The target is an OmpR/PhoB-type domain-containing protein from Xanthomonadaceae.

Its sequence is: MREQQEPIYRFDDVEVRARPIGVRRGDRMIGVEPKAHAVLLQLLSHAGEAMERERLLDTVWGHRHVTPSVLNRIVAQLRRALGDDASNPRYIQTLHGRGYRFMVQPERDAGHDGAGGHLSDGSGSDGHDADGHAAERH

Our starting binder is: PEDAIEEFLEYVRWLIRRIIEIIREVRRAGFSREAVREARKEIRYLLREFRYYLYDLLEELAEQQ

This is the structural model for those sequences.
Amino acid sequence: MREQQEPIYRFDDVEVRARPIGVRRGDRMIGVEPKAHAVLLQLLSHAGEAMERERLLDTVWGHRHVTPSVLNRIVAQLRRALGDDASNPRYIQTLHGRGYRFMVQPERDAGHDGAGGHLSDGSGSDGHDADGHAAERH
Amino acid sequence: PEDAIEEFLEYVRWLIRRIIEIIREVRRAGFSREAVREARKEIRYLLREFRYYLYDLLEELAEQQ
Repeated sequence: MREQQEPIYRFDDVEVRARPIGVRRGDRMIGVEPKAHAVLLQLLSHAGEAMERERLLDTVWGHRHVTPSVLNRIVAQLRRALGDDASNPRYIQTLHGRGYRFMVQPERDAGHDGAGGHLSDGSGSDGHDADGHAAERH
Repeated sequence: PEDAIEEFLEYVRWLIRRIIEIIREVRRAGFSREAVREARKEIRYLLREFRYYLYDLLEELAEQQ
């Protein structure tokens, strides 16, 4: 196997990598705090496991003093980025009195699956609003 | 209290960068109505989170004194 490919997690239309920081949903990259991204990677690498609050705090924040609500805030940010709903979760389950669990099993890949198959076929001629990027209007 | 302050300042730095990127995304989308609407929703959320986090920090600092 190749040396040191960072793992890639895929589920539904979501892709999460160690870099860049953020959550890709479809064609959009959704930004999150670096600490939120780190928590998400911990949850994904342990999908299905009950991840205790103390373990998450220790792994991501070390032994720093943080406000008591910091993990709650981070998880809410992750839910928003994933389109999840705390009252009817699809991805992040709260385990009251314990911590959190990631509810789906992601595909874990070394980041080299696609040989870049190409299909020389029709093309979306106008695609999106292709002028919505750095076009600048001048 | 220094750790909590530094964690908050790190968050503020990220927040500013995030807002800048949201504005750049709107530019890349040509200021479409949909892009502006999504940016407004996201920025409203970010400012609300900032307010709650700031007040949470200030309350923590007051308790430590």

Every structure and binding effect we discuss comes from computation, and none has been measured.

## Variant 1

We begin with W14R, R18V and E49W, and predicted affinity is far lower than for the starting design, which remains our reference. Binder W14, on helix 1, lies against target V32, E33, P34 and Q77 and hydrogen bonds to the V32 backbone. The other two replaced residues only graze the target. The variant cannot be placed reliably, so we have no new contacts to inspect. Losing the broad tryptophan ring is the natural suspect, although it is not tested alone.

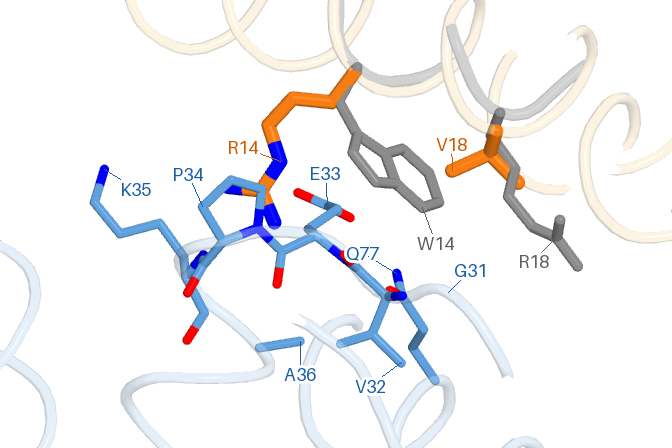
W14R and R18V, laid onto the reference pose, with old side chains gray, new ones orange, and target residues including V32, E33, P34 and Q77 blue. Here and below, any dashes link polar atoms that lie close in one sampled model; the text counts only contacts that most of the models share.

## Variant 2

On helix 2, Y45F with E49L ranks about the same as the reference. Binder Y45 rests on target R80, while phenylalanine also reaches A76 and Q77. Binder E49 only brushes target R73, while leucine settles against R73 and Q77. So broader contact does not automatically bring a predicted gain, and we keep neither change.

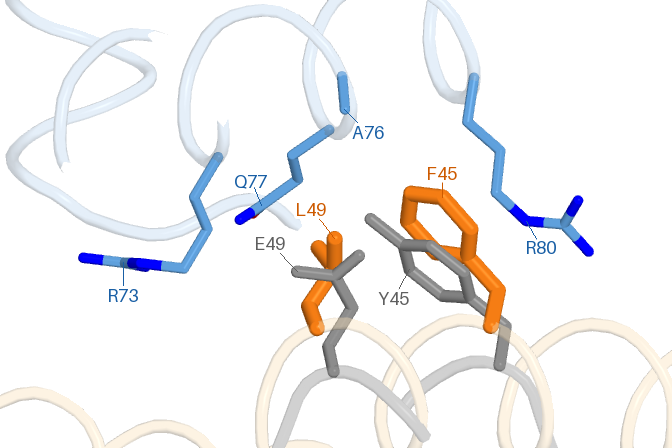
Y45F and E49L beside target R73, A76, Q77 and R80.

## Variant 3

Now take D3Q and Y53G. Together they are expected to hurt badly, and the reference stands. In it, binder D3 lies against target R64 and H65 and hydrogen bonds to the H65 backbone, while binder Y53 leans on target R73. No dependable arrangement emerges for the variant. Glycine removes a side chain and tends to destabilize a helix, which could matter here, but D3Q may contribute too.

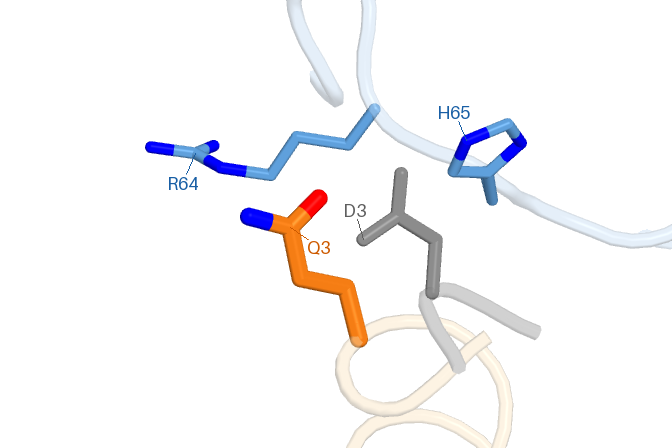
D3Q beside target R64 and H65.

## Variant 4

With A4M, F50Y and Y53E, predicted affinity is higher, and this becomes the reference. Binder M4 keeps the alanine's backbone hydrogen bond to target H65 and lays its longer side chain along H65, V66 and T67. Binder E53 rests on target R73 as the tyrosine did, but adds a salt bridge to it and a hydrogen bond to target S69. Binder position 50 has no consistent contact before or after.

The binder also shifts, letting its D56 bond to the backbone of target S69 and its E60 meet target P68. Better loop packing and charge pairing are both plausible contributors.

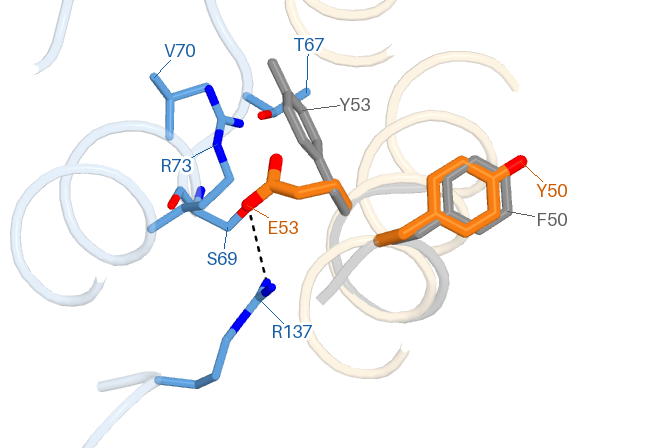
Y53E and F50Y near target T67, S69, V70 and R73, with the old binder laid onto the new pose.

## Variant 5

D3E and K41E leave predicted affinity essentially unchanged. The longer acid at binder position 3 stays against target R64 and H65 and picks up a hydrogen bond to the H65 backbone. Binder E41 just reaches target R80, where the lysine had no lasting contact. These small additions seem to count for little, and we stay with the reference.

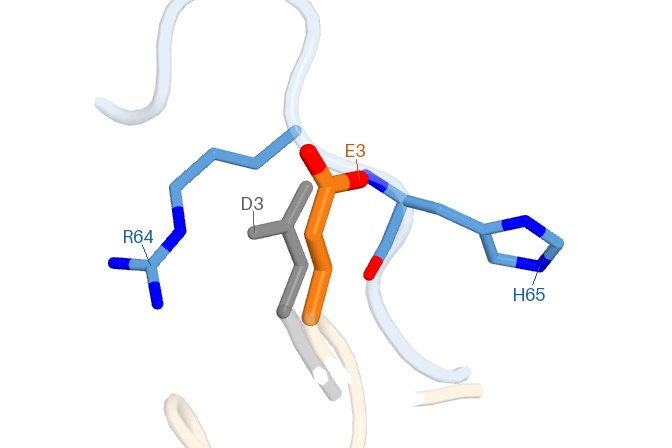
D3E next to target R64 and H65.

## Variant 6

The combination of D3L, E49L and L57F underperforms heavily in silico and is set aside. In the reference, binder D3 sits against target R64 and H65, binder E49 grazes target R73, and binder L57 rests on target T67. The variant's placement is too uncertain to read. Removing an acid beside an arginine, or crowding the target loop with a ring, might be responsible.

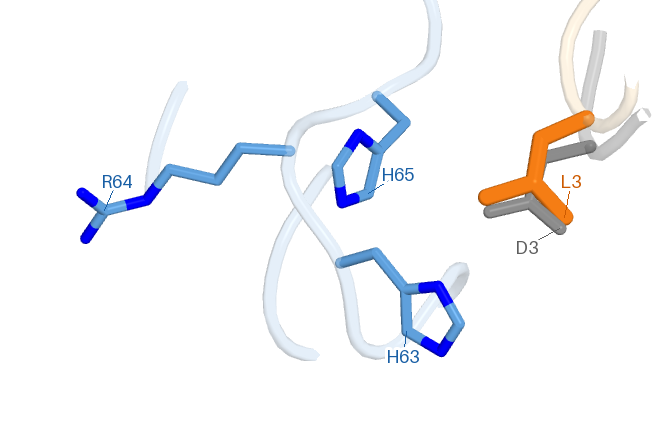
D3L with target H63, R64 and H65.

## Variant 7

Next come Y11G, Y45F and E49I. This variant ranks better, and all three changes enter the reference. Binder Y11 lay against target E33 and R73, and glycine leaves only a faint touch on E33. Binder F45 extends from target R80 onto A76 and Q77, and binder I49 rests on target R73, which the glutamate hardly reached.

Now notice binder Y50. As the pose shifts, it hydrogen bonds to target E33 and R73 and lies against that arginine. Removing one tyrosine may let another engage the same partners, though we cannot separate this from the new packing.

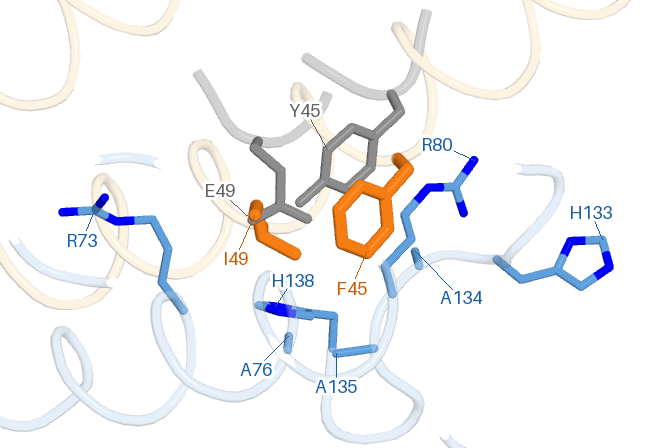
Y45F and E49I with target residues including R73, A76 and R80.

## Variant 8

What if we restore starting residues with M4A, I49E and E53Y? Predicted affinity is much lower, so the reference holds. Binder A4 only skims target H65, V66 and T67, losing the methionine's packing and backbone bond. Binder position 49 moves from target R73 to A76. Binder Y53 still touches target R73, but without the salt bridge or the bond to target T67. In the shifted pose, binder D56 also lets go of target S69. New contacts from binder D3 and E60 apparently cannot compensate.

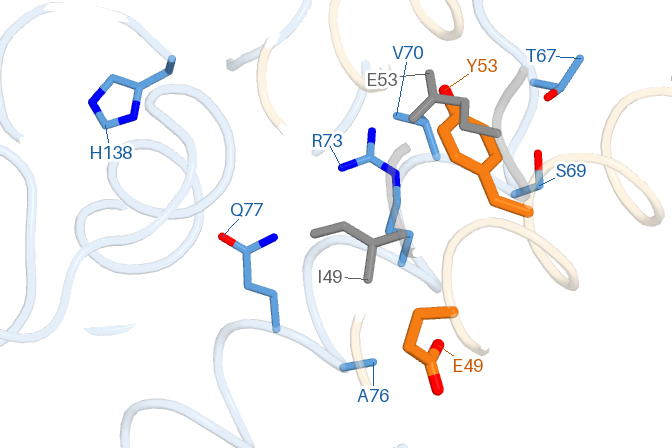
E53Y and I49E among target T67, S69, V70, R73 and A76.

## Variant 9

K41E, Y52D and E53D rank about level with the reference and are not carried forward. Binder E41 gains a backbone-mediated hydrogen bond with target R80, while binder position 52 loses its packing against target S69. Binder D53 retains the salt bridge to target R73 and trades a hydrogen bond to T67 for one to S69. The pose shifts, costing binder D56 its bond to the target S69 backbone. This suggests that either acid can serve at binder position 53, although gains and losses may be cancelling.

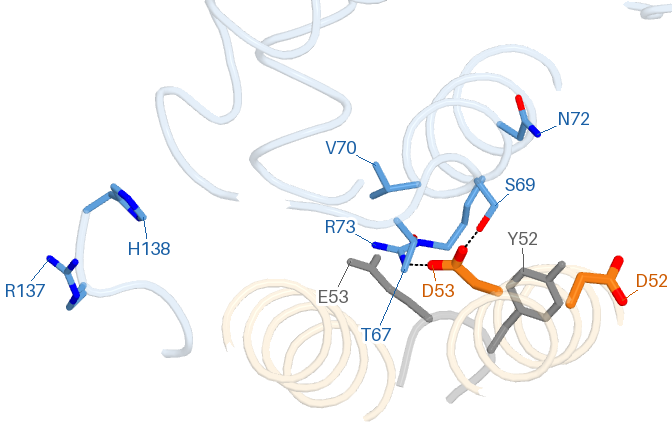
E53D and Y52D near target T67, S69, V70 and R73.

## Variant 10

R48K, I49L and E53G are together expected to hurt, and we leave them behind. Binder position 48 has no stable contact either way, and binder L49 keeps target R73 while adding A76. Binder G53, however, gives up the salt bridge to target R73, the bond to T67 and the packing against V70 and R73. As the binder shifts, its E7 abandons target K35 and R64 for R73. Losing the acid at binder position 53 is a likely cause.

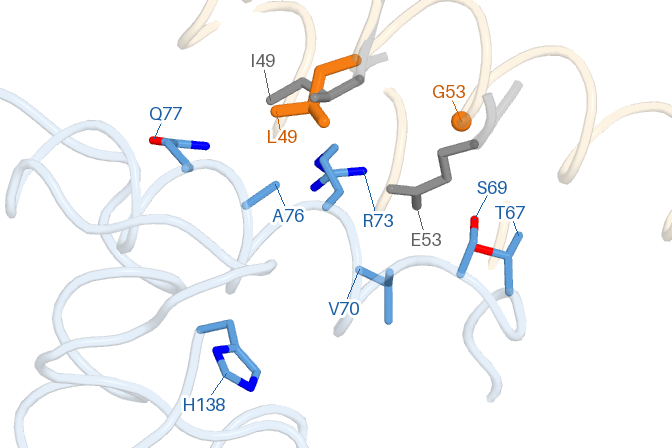
I49L and E53G facing target T67, S69, V70, R73 and A76.

## Variant 11

Pair E10D with E60K, and the variant ranks worse, leaving the reference in place. Binder D10 turns a glancing contact with target R64 into a salt bridge, and binder position 60 moves from target P68 to T67. But the pose shifts, and hydrogen bonds disappear from binder E53 to target T67 and from binder D56 to the target S69 backbone. Those losses may outweigh the new charge pair.

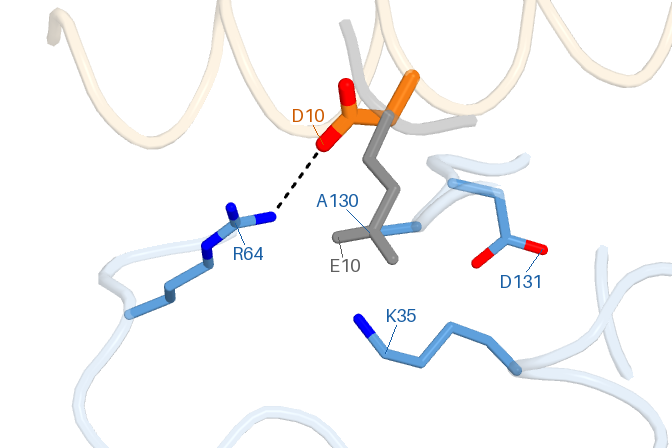
E10D with target K35, R64, A130 and D131.

## Variant 12

Here we try F45Y, I49E and E53Y, which underperform in silico and are not kept. Binder Y45 holds target R80 but loses A76 and Q77, and binder E49 scarcely reaches target R73. Binder Y53 touches that arginine without a salt bridge and loses target T67 and V70. Binder Y50 and D56 lose packing as well. Helix 2 seems to loosen broadly, despite a new salt bridge from binder E6 to target R64.

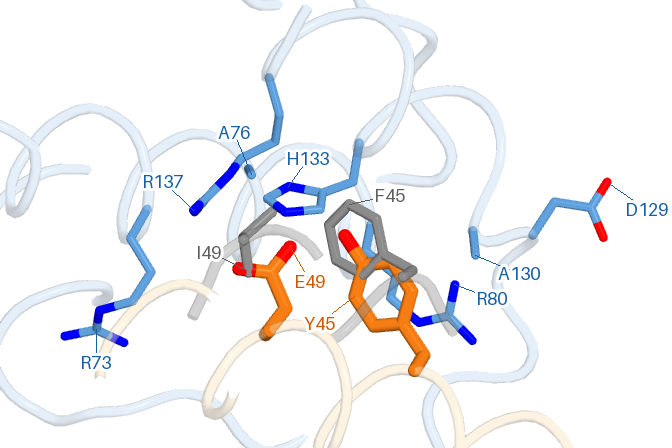
F45Y and I49E near target R73, A76, R80 and R137.

## Variant 13

For K41E, I49L and Y50M, predicted affinity is far lower, so the reference stays. Binder E41 adds its backbone-mediated bond with target R80, and binder L49 keeps target R73 while gaining A76. The visible loss is at binder position 50. Methionine has no hydroxyl to reproduce the tyrosine's hydrogen bonds to target E33 and R73, and it only grazes the arginine. That makes Y50M the leading suspect.

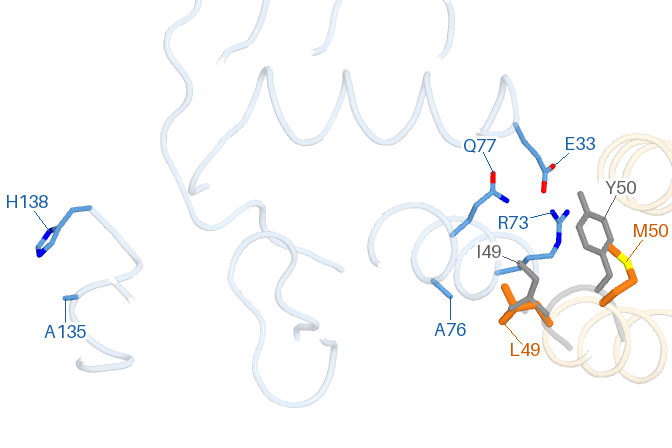
I49L and Y50M beside target E33, R73, A76 and Q77.

## Variant 14

Y50L, Y52D and E53D rank far worse, and we discard them. There is no trustworthy pose, but a comparison helps. Y52D and E53D were tolerated alongside K41E in variant 9, which points toward Y50L. Leucine, like methionine, offers neither a ring to lay against target R73 nor a hydroxyl for target E33 and R73.

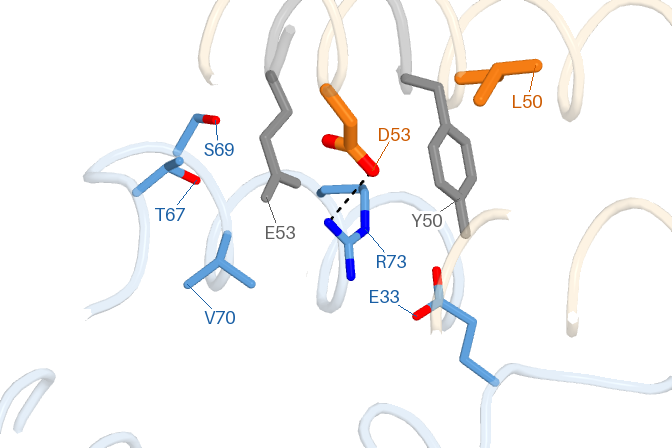
E53D and Y50L with target E33, T67, S69, V70 and R73.

## Variant 15

Back on helix 1, E7R and E25V are expected to make little difference, and the reference is unchanged. Binder E7 forms salt bridges with target K35 and R64 and a hydrogen bond to W61. Arginine loses these and brings positive charge near target R64, yet still lies against W61, R64 and V66. Binder position 25 stays out of the interface. Meanwhile, binder E53 and D56 gain packing against target T67 and P68, respectively. Those salt bridges therefore look dispensable.

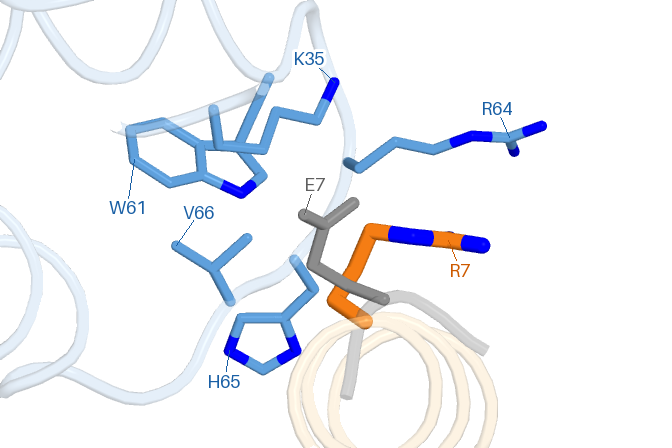
E7R among target K35, W61, R64, H65 and V66.

## Variant 16

Combining F45N with E53Y lowers predicted affinity sharply, and neither is adopted. The small, polar binder N45 retains target R80 but loses A76 and Q77. Binder Y53 keeps packing against target V70 and R73, without the glutamate's salt bridge or hydrogen bond. The binder shifts, and its D56 loses the bond to the target S69 backbone. Both changes plausibly weaken helix 2's modelled grip.

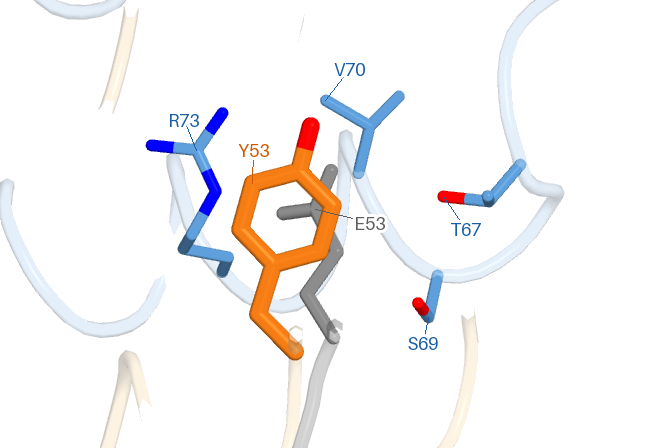
E53Y facing target T67, S69, V70 and R73.

## Variant 17

E7N with K41E outperforms the reference in silico and takes its place. Binder N7 gives up the salt bridges to target K35 and R64, but its neutral amide keeps a hydrogen bond to target W61, and it still touches V66. Binder E41 forms a backbone-mediated bond with target R80, which the lysine only brushed. Binder E53 and D56 also settle against target T67 and P68.

Removing a positive charge near an arginine seems sensible, but earlier variants containing K41E showed no gain. The benefit may come from E7N or from the combination.

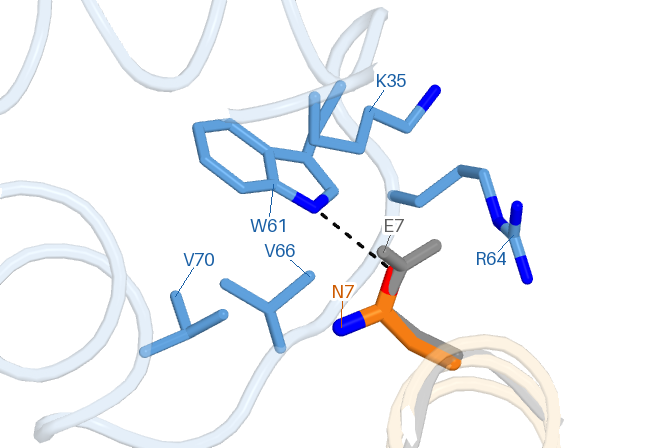
E7N with target K35, W61, R64, V66 and V70.

## Variant 18

M4L, F45N and I49E are expected to hurt severely, so we retain the reference. Binder L4 still lies along target H65, V66 and T67, but the backbone hydrogen bond is gone. Binder N45 leaves target A76 and Q77 and hardly meets R80, while binder E49 remains against target R73. Binder N7, E41 and L57 also lose contacts, suggesting that the disturbance spreads along both helices.

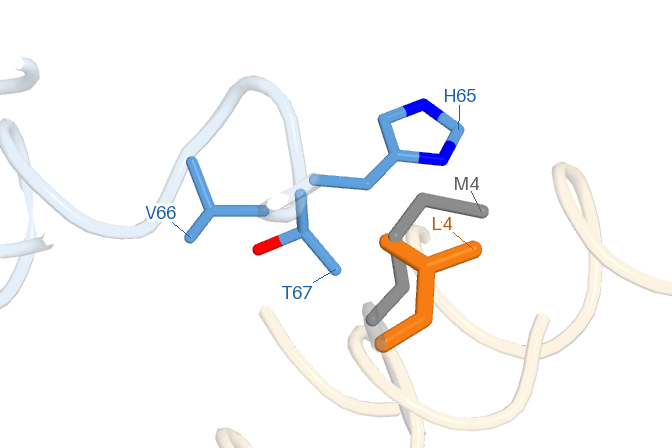
M4L alongside target H65, V66 and T67.

## Variant 19

With F45I and D56E, the design ranks much worse, and the reference stands. Binder E56 reproduces the aspartate's contacts with target P68 and S69. Binder I45, though hydrophobic, loses target A76 and Q77 and only skims R80. Binder E41 also loses its bond with target R80, and binder E53 its packing against target V70. A branched side chain appears to be a poor substitute for the flat ring, although the longer acid could carry a cost of its own.

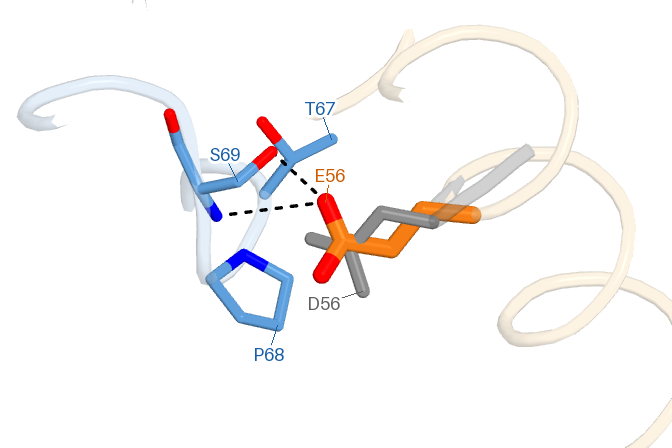
D56E beside target T67, P68 and S69.

## What this target wants

Our best design is variant 17, with predicted affinity far higher than at the start. It carries A4M, E7N, Y11G, K41E, Y45F, E49I, F50Y and Y53E.

Its sequence is: PEDMIENFLEGVRWLIRRIIEIIREVRRAGFSREAVREAREEIRFLLRIYRYELYDLLEELAEQQ

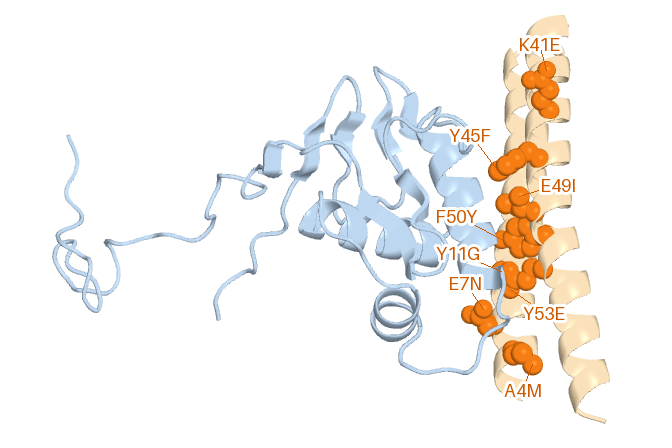
The whole final complex, with the target pale blue, the binder pale orange, and side chains that differ from the start as orange spheres.

The final interface is modelled with confidence, but changes always came in groups, so preferences at single positions remain inferences. The predictions favor surrounding target R73 with complementary binder side chains: an acid at 53 for the salt bridge, isoleucine at 49 for packing, and tyrosine at 50 to hydrogen bond with both R73 and target E33, perhaps given room by glycine at binder position 11. They also favor binder F45 across target A76, Q77 and R80, with binder E41 and E42 engaging R80.

Along target H65 to S69, the favored binder offers methionine at 4 for packing and an acid at 56 for hydrogen bonds, supported by its D3, L57 and E60. Binder N7 supplies a neutral partner for target W61, and binder W14 covers target V32, E33, P34 and Q77.

The predictions argue against glycine or tyrosine at binder position 53, nonaromatic replacements at 45 or 50, and, more tentatively, giving up M4 or W14. They favor preserving this fitted set of rings and hydrogen bonds over adding salt bridges to target R64 at its expense.